Q: How does a small helical binder grip a site made mostly of loops, where many side chains are polar or charged and already interact well with water? The target is a bacterial phosphoesterase.

Target sequence: MKILIIGDSHNNLSNLRHVMGFAKKNKAGAIIHTGDWGNFDNVKSVSDYGIPLYSCLGNADIDPNFKFEEFVKIEIDGVKIGIIHNIKKLKENREKFDIVFCGHTHKQNQEKNVINPGALENGINFAIYDTKTNQVEFMHE

Starting minibinder: QTYAERFERLRAEDPDERLETIRHLIRNFARRIENGGGVRGLSPEEAEQVRQTLRGAADVLAQ

Here is the predicted structure of the unmutated complex.
Amino acid sequence: MKILIIGDSHNNLSNLRHVMGFAKKNKAGAIIHTGDWGNFDNVKSVSDYGIPLYSCLGNADIDPNFKFEEFVKIEIDGVKIGIIHNIKKLKENREKFDIVFCGHTHKQNQEKNVINPGALENGINFAIYDTKTNQVEFMHE
Amino acid sequence: QTYAERFERLRAEDPDERLETIRHLIRNFARRIENGGGVRGLSPEEAEQVRQTLRGAADVLAQ
């Protein structure tokens, strides 16, 4: 399964829609958003594409309508995934997860099993994770 | 949770990270105003969200 990894969109709905078009074209099976949506209405706009959405709460997500947990643990295709906006706040050993997705720094980065897709706020920056190959591809336009 | 409770979590942040988060909150509101057709395009609910966020950010900065 291919998973689209995005974050730090900070109310840039145009960039969110752009990457959702990419997700549909490439048959992504899930979307992971690492927090800092900036506007709760953007969550519905992304969800309306009909692809399963998983998200954590970012530090700028102050609207009480955001119901996301700060640390999200999921399993997809037998892959144990952690999702946390600020990796410095991870209280569990990262080695318990096959991969951890984060945000906050707005920098595309991979350090061991921790992946940051970068930010959608001011550019088209994201990652594609393939559960079959355990490979991450960073994308930018 | 309430706006006050969400901003309380921000108070526990490192001071530099608090300032960076507040900068993003201000930027997010600028974009919301633009997406809502300017200041005159804000609904009462949107206007209240802006007021609550500005109040919360000011409280955090006064610390």

A: It has to repay the cost of displacing that water with a good match in shape and chemistry. Every structure and outcome here comes from computational prediction of the interface, with nothing measured. Each round mutates the best binder so far, called the reference, and is compared with it.

Q: Rank Arg32Phe against the starting reference: which is predicted to bind more strongly?

A: The reference is. In helix 2, binder Arg32 only grazes target Asn11 and Asn39. Phenylalanine swaps its flexible, charged side chain for an aromatic ring, but the variant cannot be placed reliably on the target, so the cause is unclear.

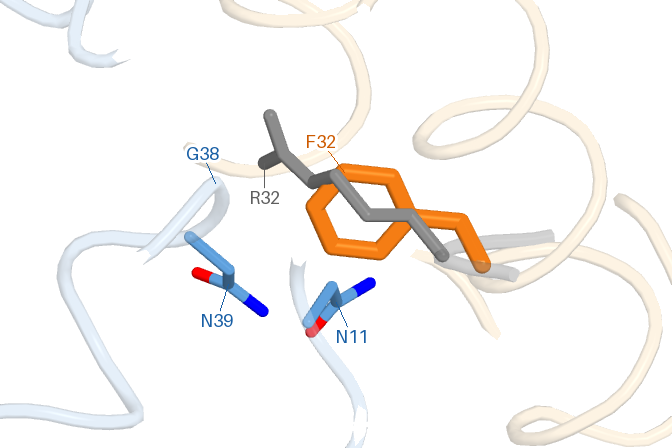
Arg32Phe, with the old side chain in gray, the new one in orange, and target Asn11, Gly38 and Asn39 in blue. Dashes in these pictures mark polar contacts in a single prediction; the discussion ignores those that don't recur across predictions.

Q: Is Thr2Phe a neutral change?

A: No, it is predicted to be detrimental. Binder Thr2 lies in the loop before helix 1 and just brushes target Pro64. With a bulky ring there, no dependable binding arrangement emerges, which such a faint original contact does little to explain.

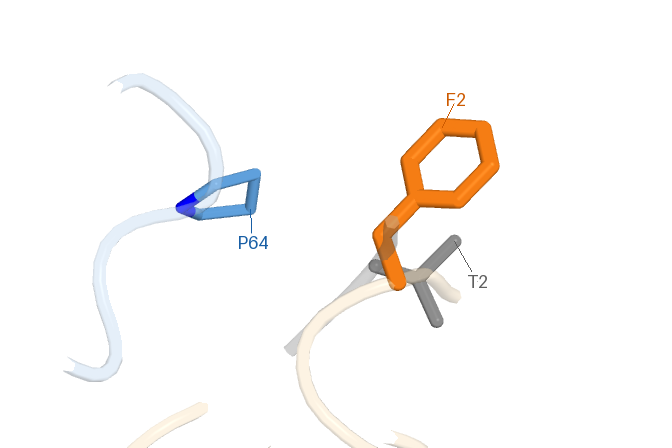
Thr2Phe beside target Pro64.

Q: Does Arg6Leu make the binder stickier?

A: No, it is modelled as far less sticky. From helix 1, binder Arg6 rests against target Leu57 and Ile62 and hydrogen-bonds to the backbone of target Asp61, Asp63 and Phe66. The variant's placement is uncertain, but leucine's side chain cannot donate hydrogen bonds, so an anchor on this loop is probably lost.

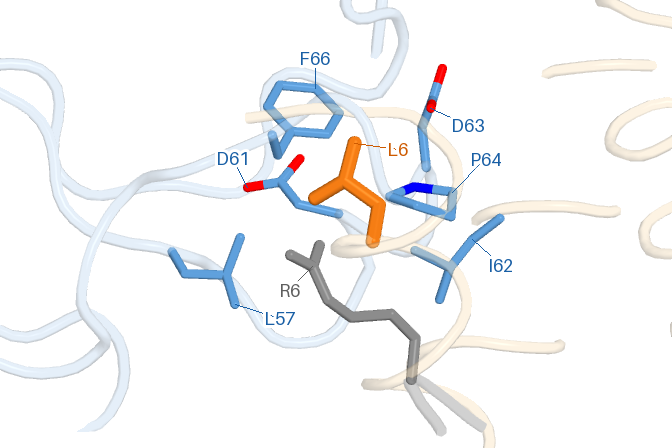
Arg6Leu laid onto the reference pose, with target Leu57, Asp61, Ile62, Asp63 and Phe66.

Q: Should Asn28Asp go into affinity maturation?

A: It is optional, as predicted binding is about the same. Binder Asn28, in helix 2, lies against target His10, while the similarly sized aspartate skims target His10, Asn11 and Gly38. Binder Glu46 also ceases to sit near the like-charged target Asp41, perhaps offsetting the looser fit. The reference keeps asparagine.

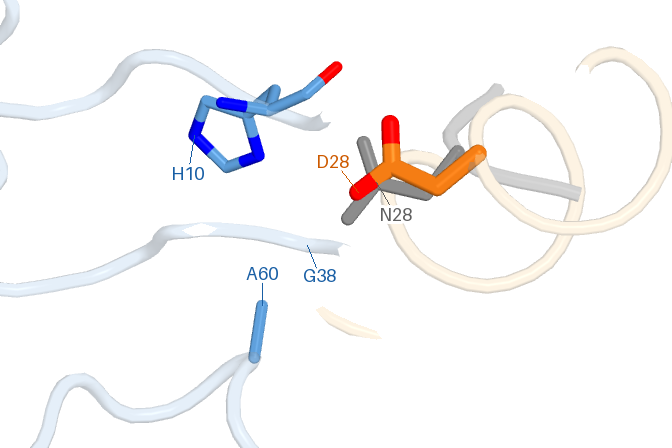
Asn28Asp with target His10, Gly38 and Ala60.

Q: Does the Thr21Gln variant bind more or less avidly?

A: Less avidly, by prediction. Binder Thr21, in helix 2, hydrogen-bonds to target Asn59 and fits against both it and target Ala60. Glutamine is also polar but may be too long for that spot, though the variant's own contacts cannot be trusted.

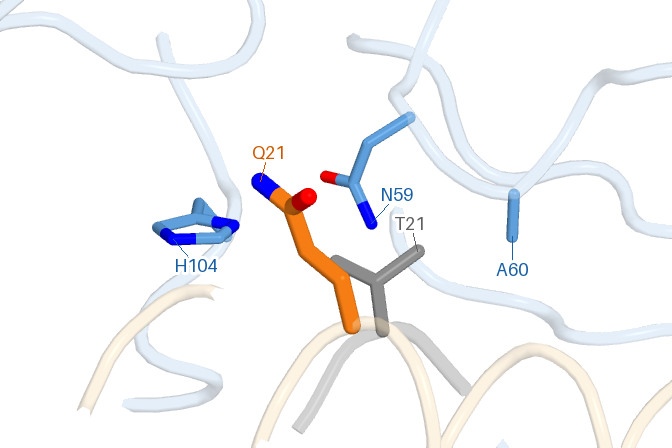
Thr21Gln near target Asn59, Ala60 and His104.

Q: How do Asn28Leu, Arg31Leu and Arg32Gln together affect recognition of the target?

A: Predicted recognition suffers. Along helix 2, binder Asn28 meets target His10, binder Arg31 grazes target His10 and Asn11, and binder Arg32 grazes target Asn11 and Asn39. The variant finds no convincing position. Leucines may suit this polar patch poorly, but no single mutation can be blamed.

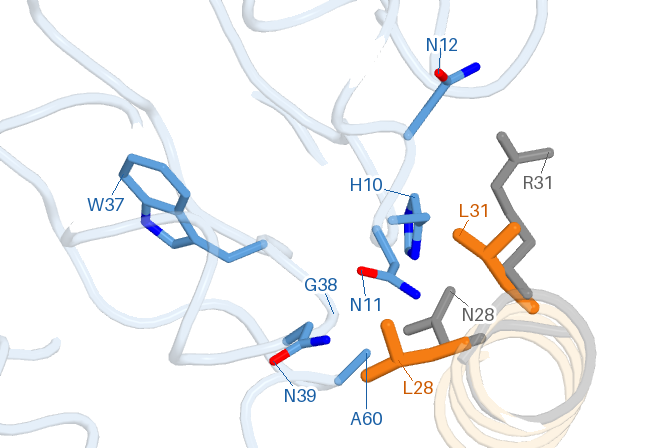
Asn28Leu and Arg31Leu laid onto the reference pose, near target His10, Asn11, Asn12 and Gly38.

Q: Which ranks higher, Phe7Val or the reference?

A: The reference is expected to bind more strongly. Binder Phe7, in helix 1, presses against target Ile62, a hydrophobic foothold among polar residues. Valine may be too short to cover it, although the variant's docking is unresolved.

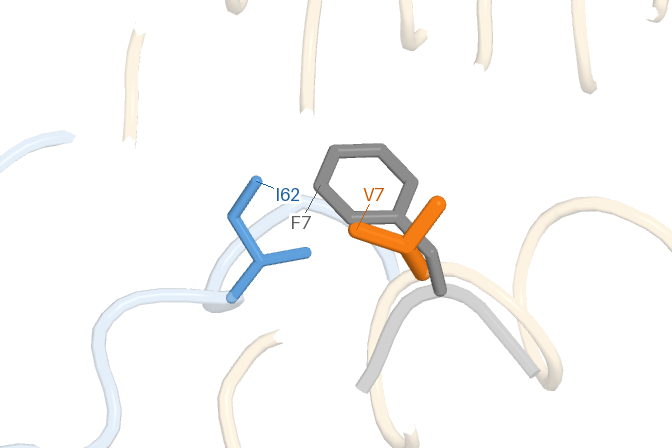
Phe7Val beside target Ile62.

Q: Is Tyr3Phe neutral for binding?

A: No, the computed effect is harmful. Binder Tyr3, in helix 1, lies across target Ile62, Asp63 and Pro64, and without its hydroxyl the binder has no well-defined placement. That polar tip may suit the aspartate's surroundings, but no specific hydrogen bond accounts for the loss.

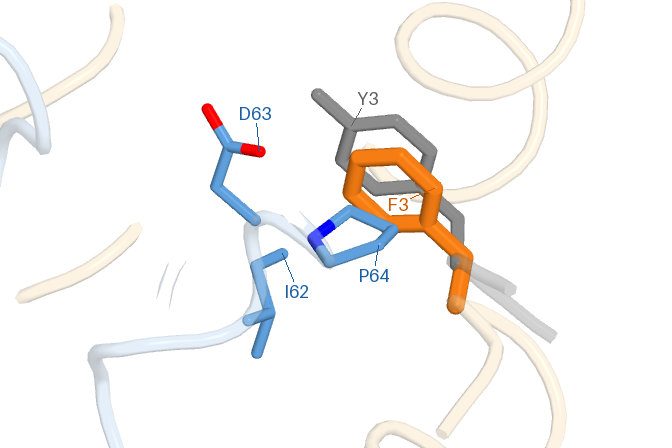
Tyr3Phe with target Ile62, Asp63 and Pro64.

Q: Is the binder any stickier with Leu25Ile?

A: Yes, it is predicted to be stickier, and it replaces the starting design as the reference. Either side chain reaches from helix 2 to target Ala60 and Ile62. Elsewhere, binder Leu10 gains contact with target Asn59, binder Glu46 is no longer near target Asp41, and binder Thr53 leaves target Ile62. The benefit may come from this resettling more than from isoleucine's own packing.

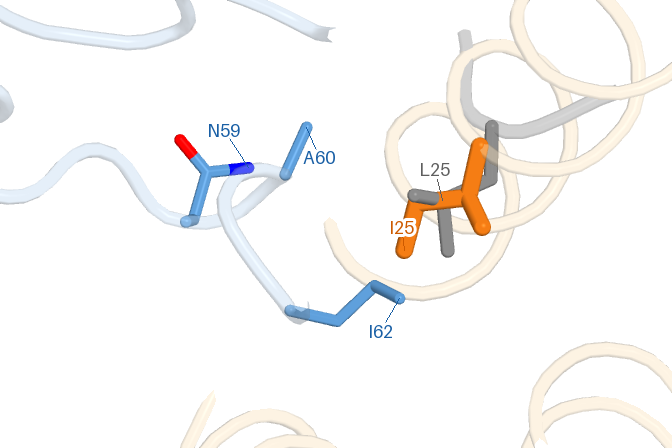
Leu25Ile with target Asn59, Ala60 and Ile62.

Q: Do Glu13Met, Arg32Phe and Gly36Arg, as a set, belong in affinity maturation?

A: Yes, they boost predicted binding, and all are carried forward. In a binder loop, Glu13 loses its salt bridge to target Lys89, and the methionine settles against target Asn59. Binder Phe32 leans on target Asn39, as arginine does in the outgoing reference. Binder Arg36, in helix 2, forms a salt bridge with target Asp41, where glycine has no lasting contact.

Meanwhile, binder Glu17 takes over target Lys89, and binder Asn28 adds a backbone hydrogen bond with target Asn11 and packing with target Gly38. Binder Leu10 loses its packing with target Asn59, and binder His24 its hydrogen bond to target Glu121. This round alone cannot divide the credit.

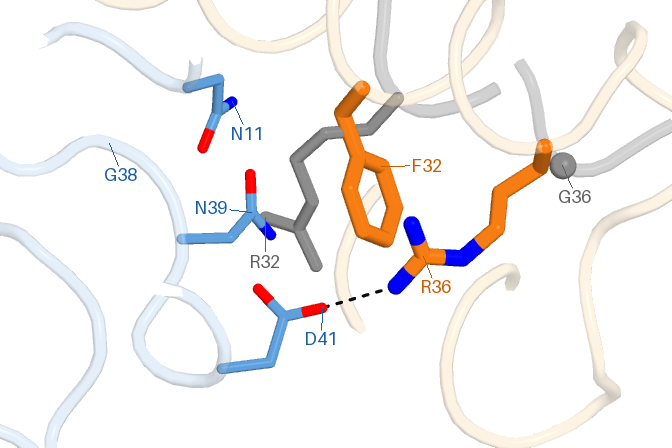
Arg32Phe and Gly36Arg with target Asn11, Gly38, Asn39 and Asp41.

Q: Is binding more or less avid with Arg9His?

A: It is modelled as less avid, so arginine stays. Binder Arg9, in helix 1, lies along target Leu57 and forms a salt bridge with target Glu70. Histidine, shorter and mostly uncharged, scarcely reaches that glutamate, which probably explains the decline.

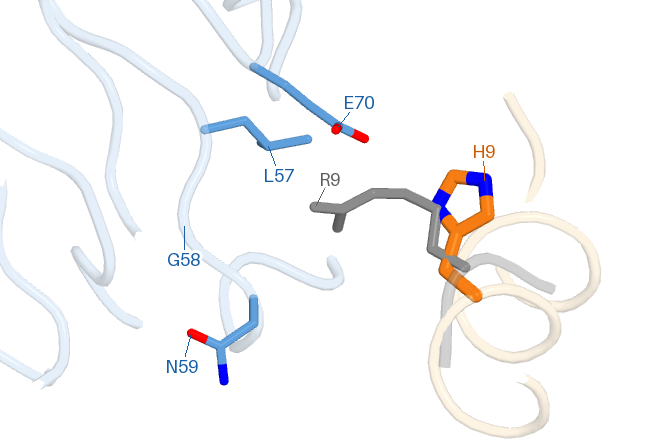
Arg9His with target Leu57, Gly58, Asn59 and Glu70.

Q: What does Leu10Val do to recognition?

A: Predicted recognition improves, and valine joins the reference. At this helix 1 position, both side chains merely brush target Asn59 and Ile62. An unfavorable approach of binder Glu46 to target Asp41, present again in the outgoing reference, disappears. That may help, but the local contacts do not explain the gain.

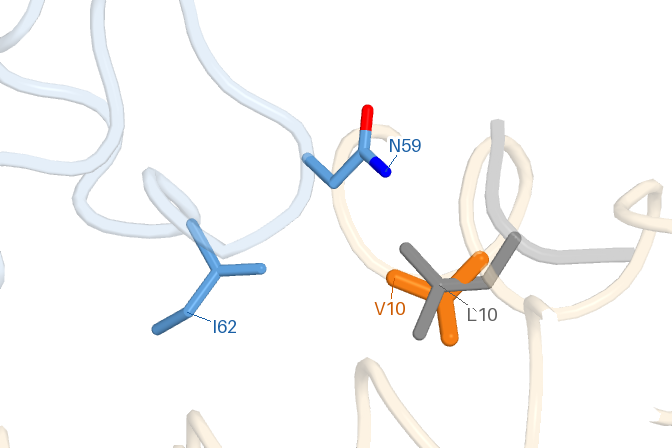
Leu10Val near target Asn59 and Ile62.

Q: How does Asn28Tyr rank against the reference?

A: The reference has the stronger computed binding and is retained. Binder Asn28 now hydrogen-bonds to target His10. Tyrosine loses that bond while keeping the packing with target His10 and Gly38 and the backbone hydrogen bond with target Asn11. It adds packing with target Asn11 and a hydrogen bond to the backbone of target Ala60, and binder Arg9 gains contact with target Leu57. The additions apparently fail to repay the lost bond or the cost of housing a large ring.

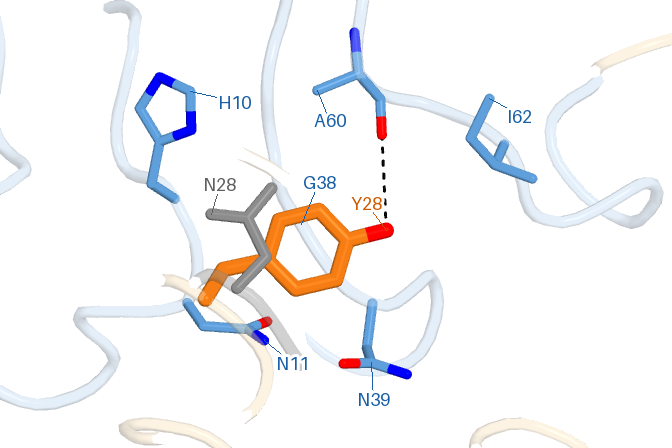
Asn28Tyr among target His10, Asn11, Gly38 and Ala60.

Q: Does His24Gln count as neutral?

A: No, it is predicted to be beneficial and enters the reference. In helix 2, binder Gln24 keeps histidine's contact with target His10 and adds a hydrogen bond to target Asn59. Binder Thr21 also gains a bond to that asparagine as binder Glu17 loses one, and binder Arg31 gains a salt bridge with target Glu121. The flexible amide seems to fit this polar network better than a rigid ring.

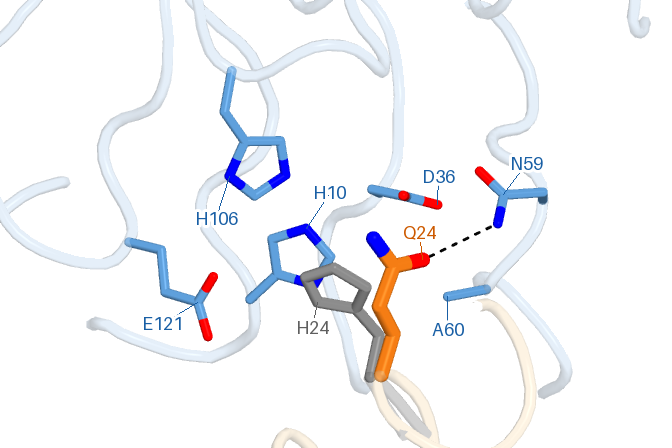
His24Gln with target His10, Asn59, His106 and Glu121.

Q: Does the reversal Phe32Arg make the binder stickier?

A: No, it is expected to be less sticky, so phenylalanine stays. Both residues sit against target Asn39. With arginine, however, binder Thr21 and Gln24 lose their hydrogen bonds to target Asn59, binder Glu17 regains one, and binder Arg31 leaves target Asn12. Phenylalanine may help seat helix 2 here, but since it hurts the starting design, its value seems to depend on the surrounding sequence.

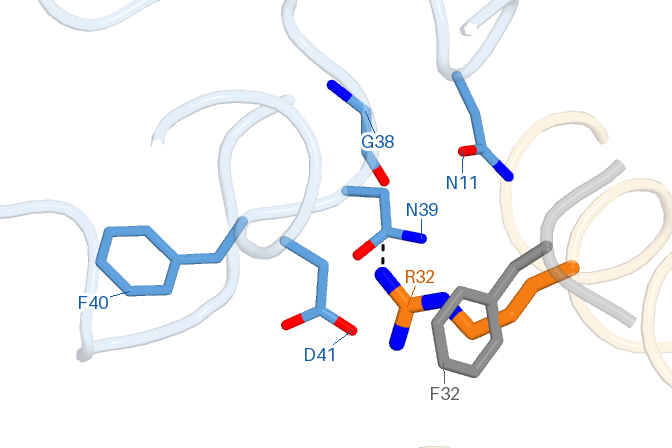
Phe32Arg near target Asn11, Asn39, Phe40 and Asp41.

Q: Should Ile25Leu be included in affinity maturation?

A: It is optional; modelled binding seems unaffected, and the reference keeps isoleucine. Leucine covers the same target Ala60 and Ile62, although binder Arg31 loses its salt bridge with target Glu121. Isoleucine's earlier advantage therefore also appears to depend on context.

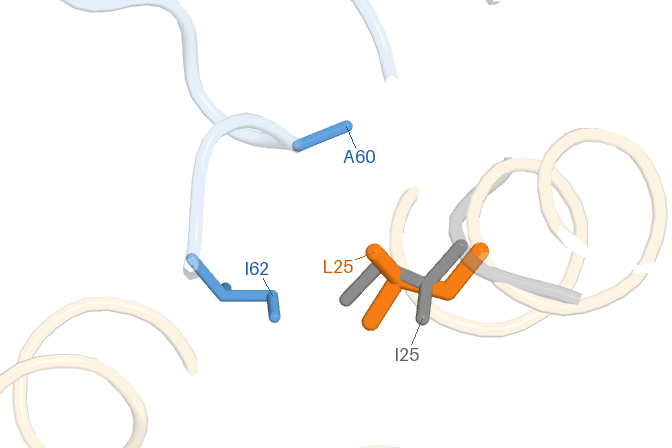
Ile25Leu beside target Ala60 and Ile62.

Q: Does the Phe29Ala variant bind less or more avidly than the reference?

A: More avidly, according to the prediction, and the mutation is kept. Binder Phe29, in helix 2, hardly reaches target Asn11, and alanine makes no consistent target contact. Binder Tyr3 also loses its contact with target Asp63. Removing bulk might let the helices settle differently, but the contacts leave the gain unexplained.

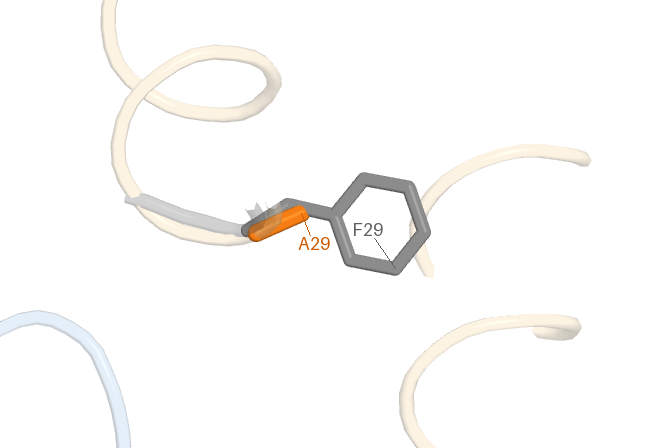
Phe29Ala, with no target residue close enough to be drawn.

Q: Which design is best overall?

A: The current reference, which is predicted to bind far better than the start and has a confidently modelled interface. It carries Leu10Val, Glu13Met, His24Gln, Leu25Ile, Phe29Ala, Arg32Phe and Gly36Arg.

Its sequence is: QTYAERFERVRAMDPDERLETIRQIIRNAARFIENRGGVRGLSPEEAEQVRQTLRGAADVLAQ

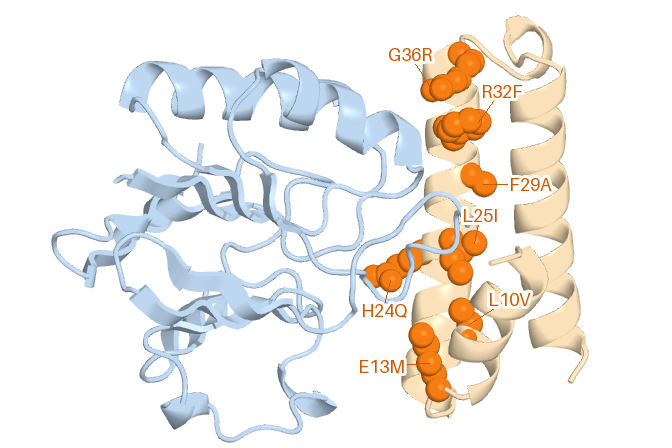
The whole final complex, with the target in pale blue, the binder in pale orange and the side chains that differ from the start as orange spheres.

Q: What does this target want from a binder?

A: The predictions favor hydrophobic cover over target Ile62, supplied by binder Tyr3, Phe7 and either isoleucine or leucine at position 25. Beside it they favor long, positive side chains: binder Arg6 to hydrogen-bond with the backbone of target Asp61 and Phe66, and binder Arg9 to pair with target Glu70.

Along helix 2, they favor polar residues of the right reach, with binder Thr21 and Gln24 bonding to target Asn59 and a compact residue such as binder Asn28 against target His10. Binder Phe32 is preferred against target Asn39 in the later sequence, and smaller side chains do better at the lightly engaged binder positions 10 and 29. Salt bridges link binder Glu17 to target Lys89, binder Arg27 and Arg31 to target Glu121, and binder Arg36 to target Asp41, though their separate worth is untested.

The predictions argue against replacing binder Arg6 with leucine above all. They also disfavor shortening binder Phe7 or Arg9, removing the hydroxyl of binder Tyr3, lengthening binder Thr21, and placing large rings at binder positions 2 or 28.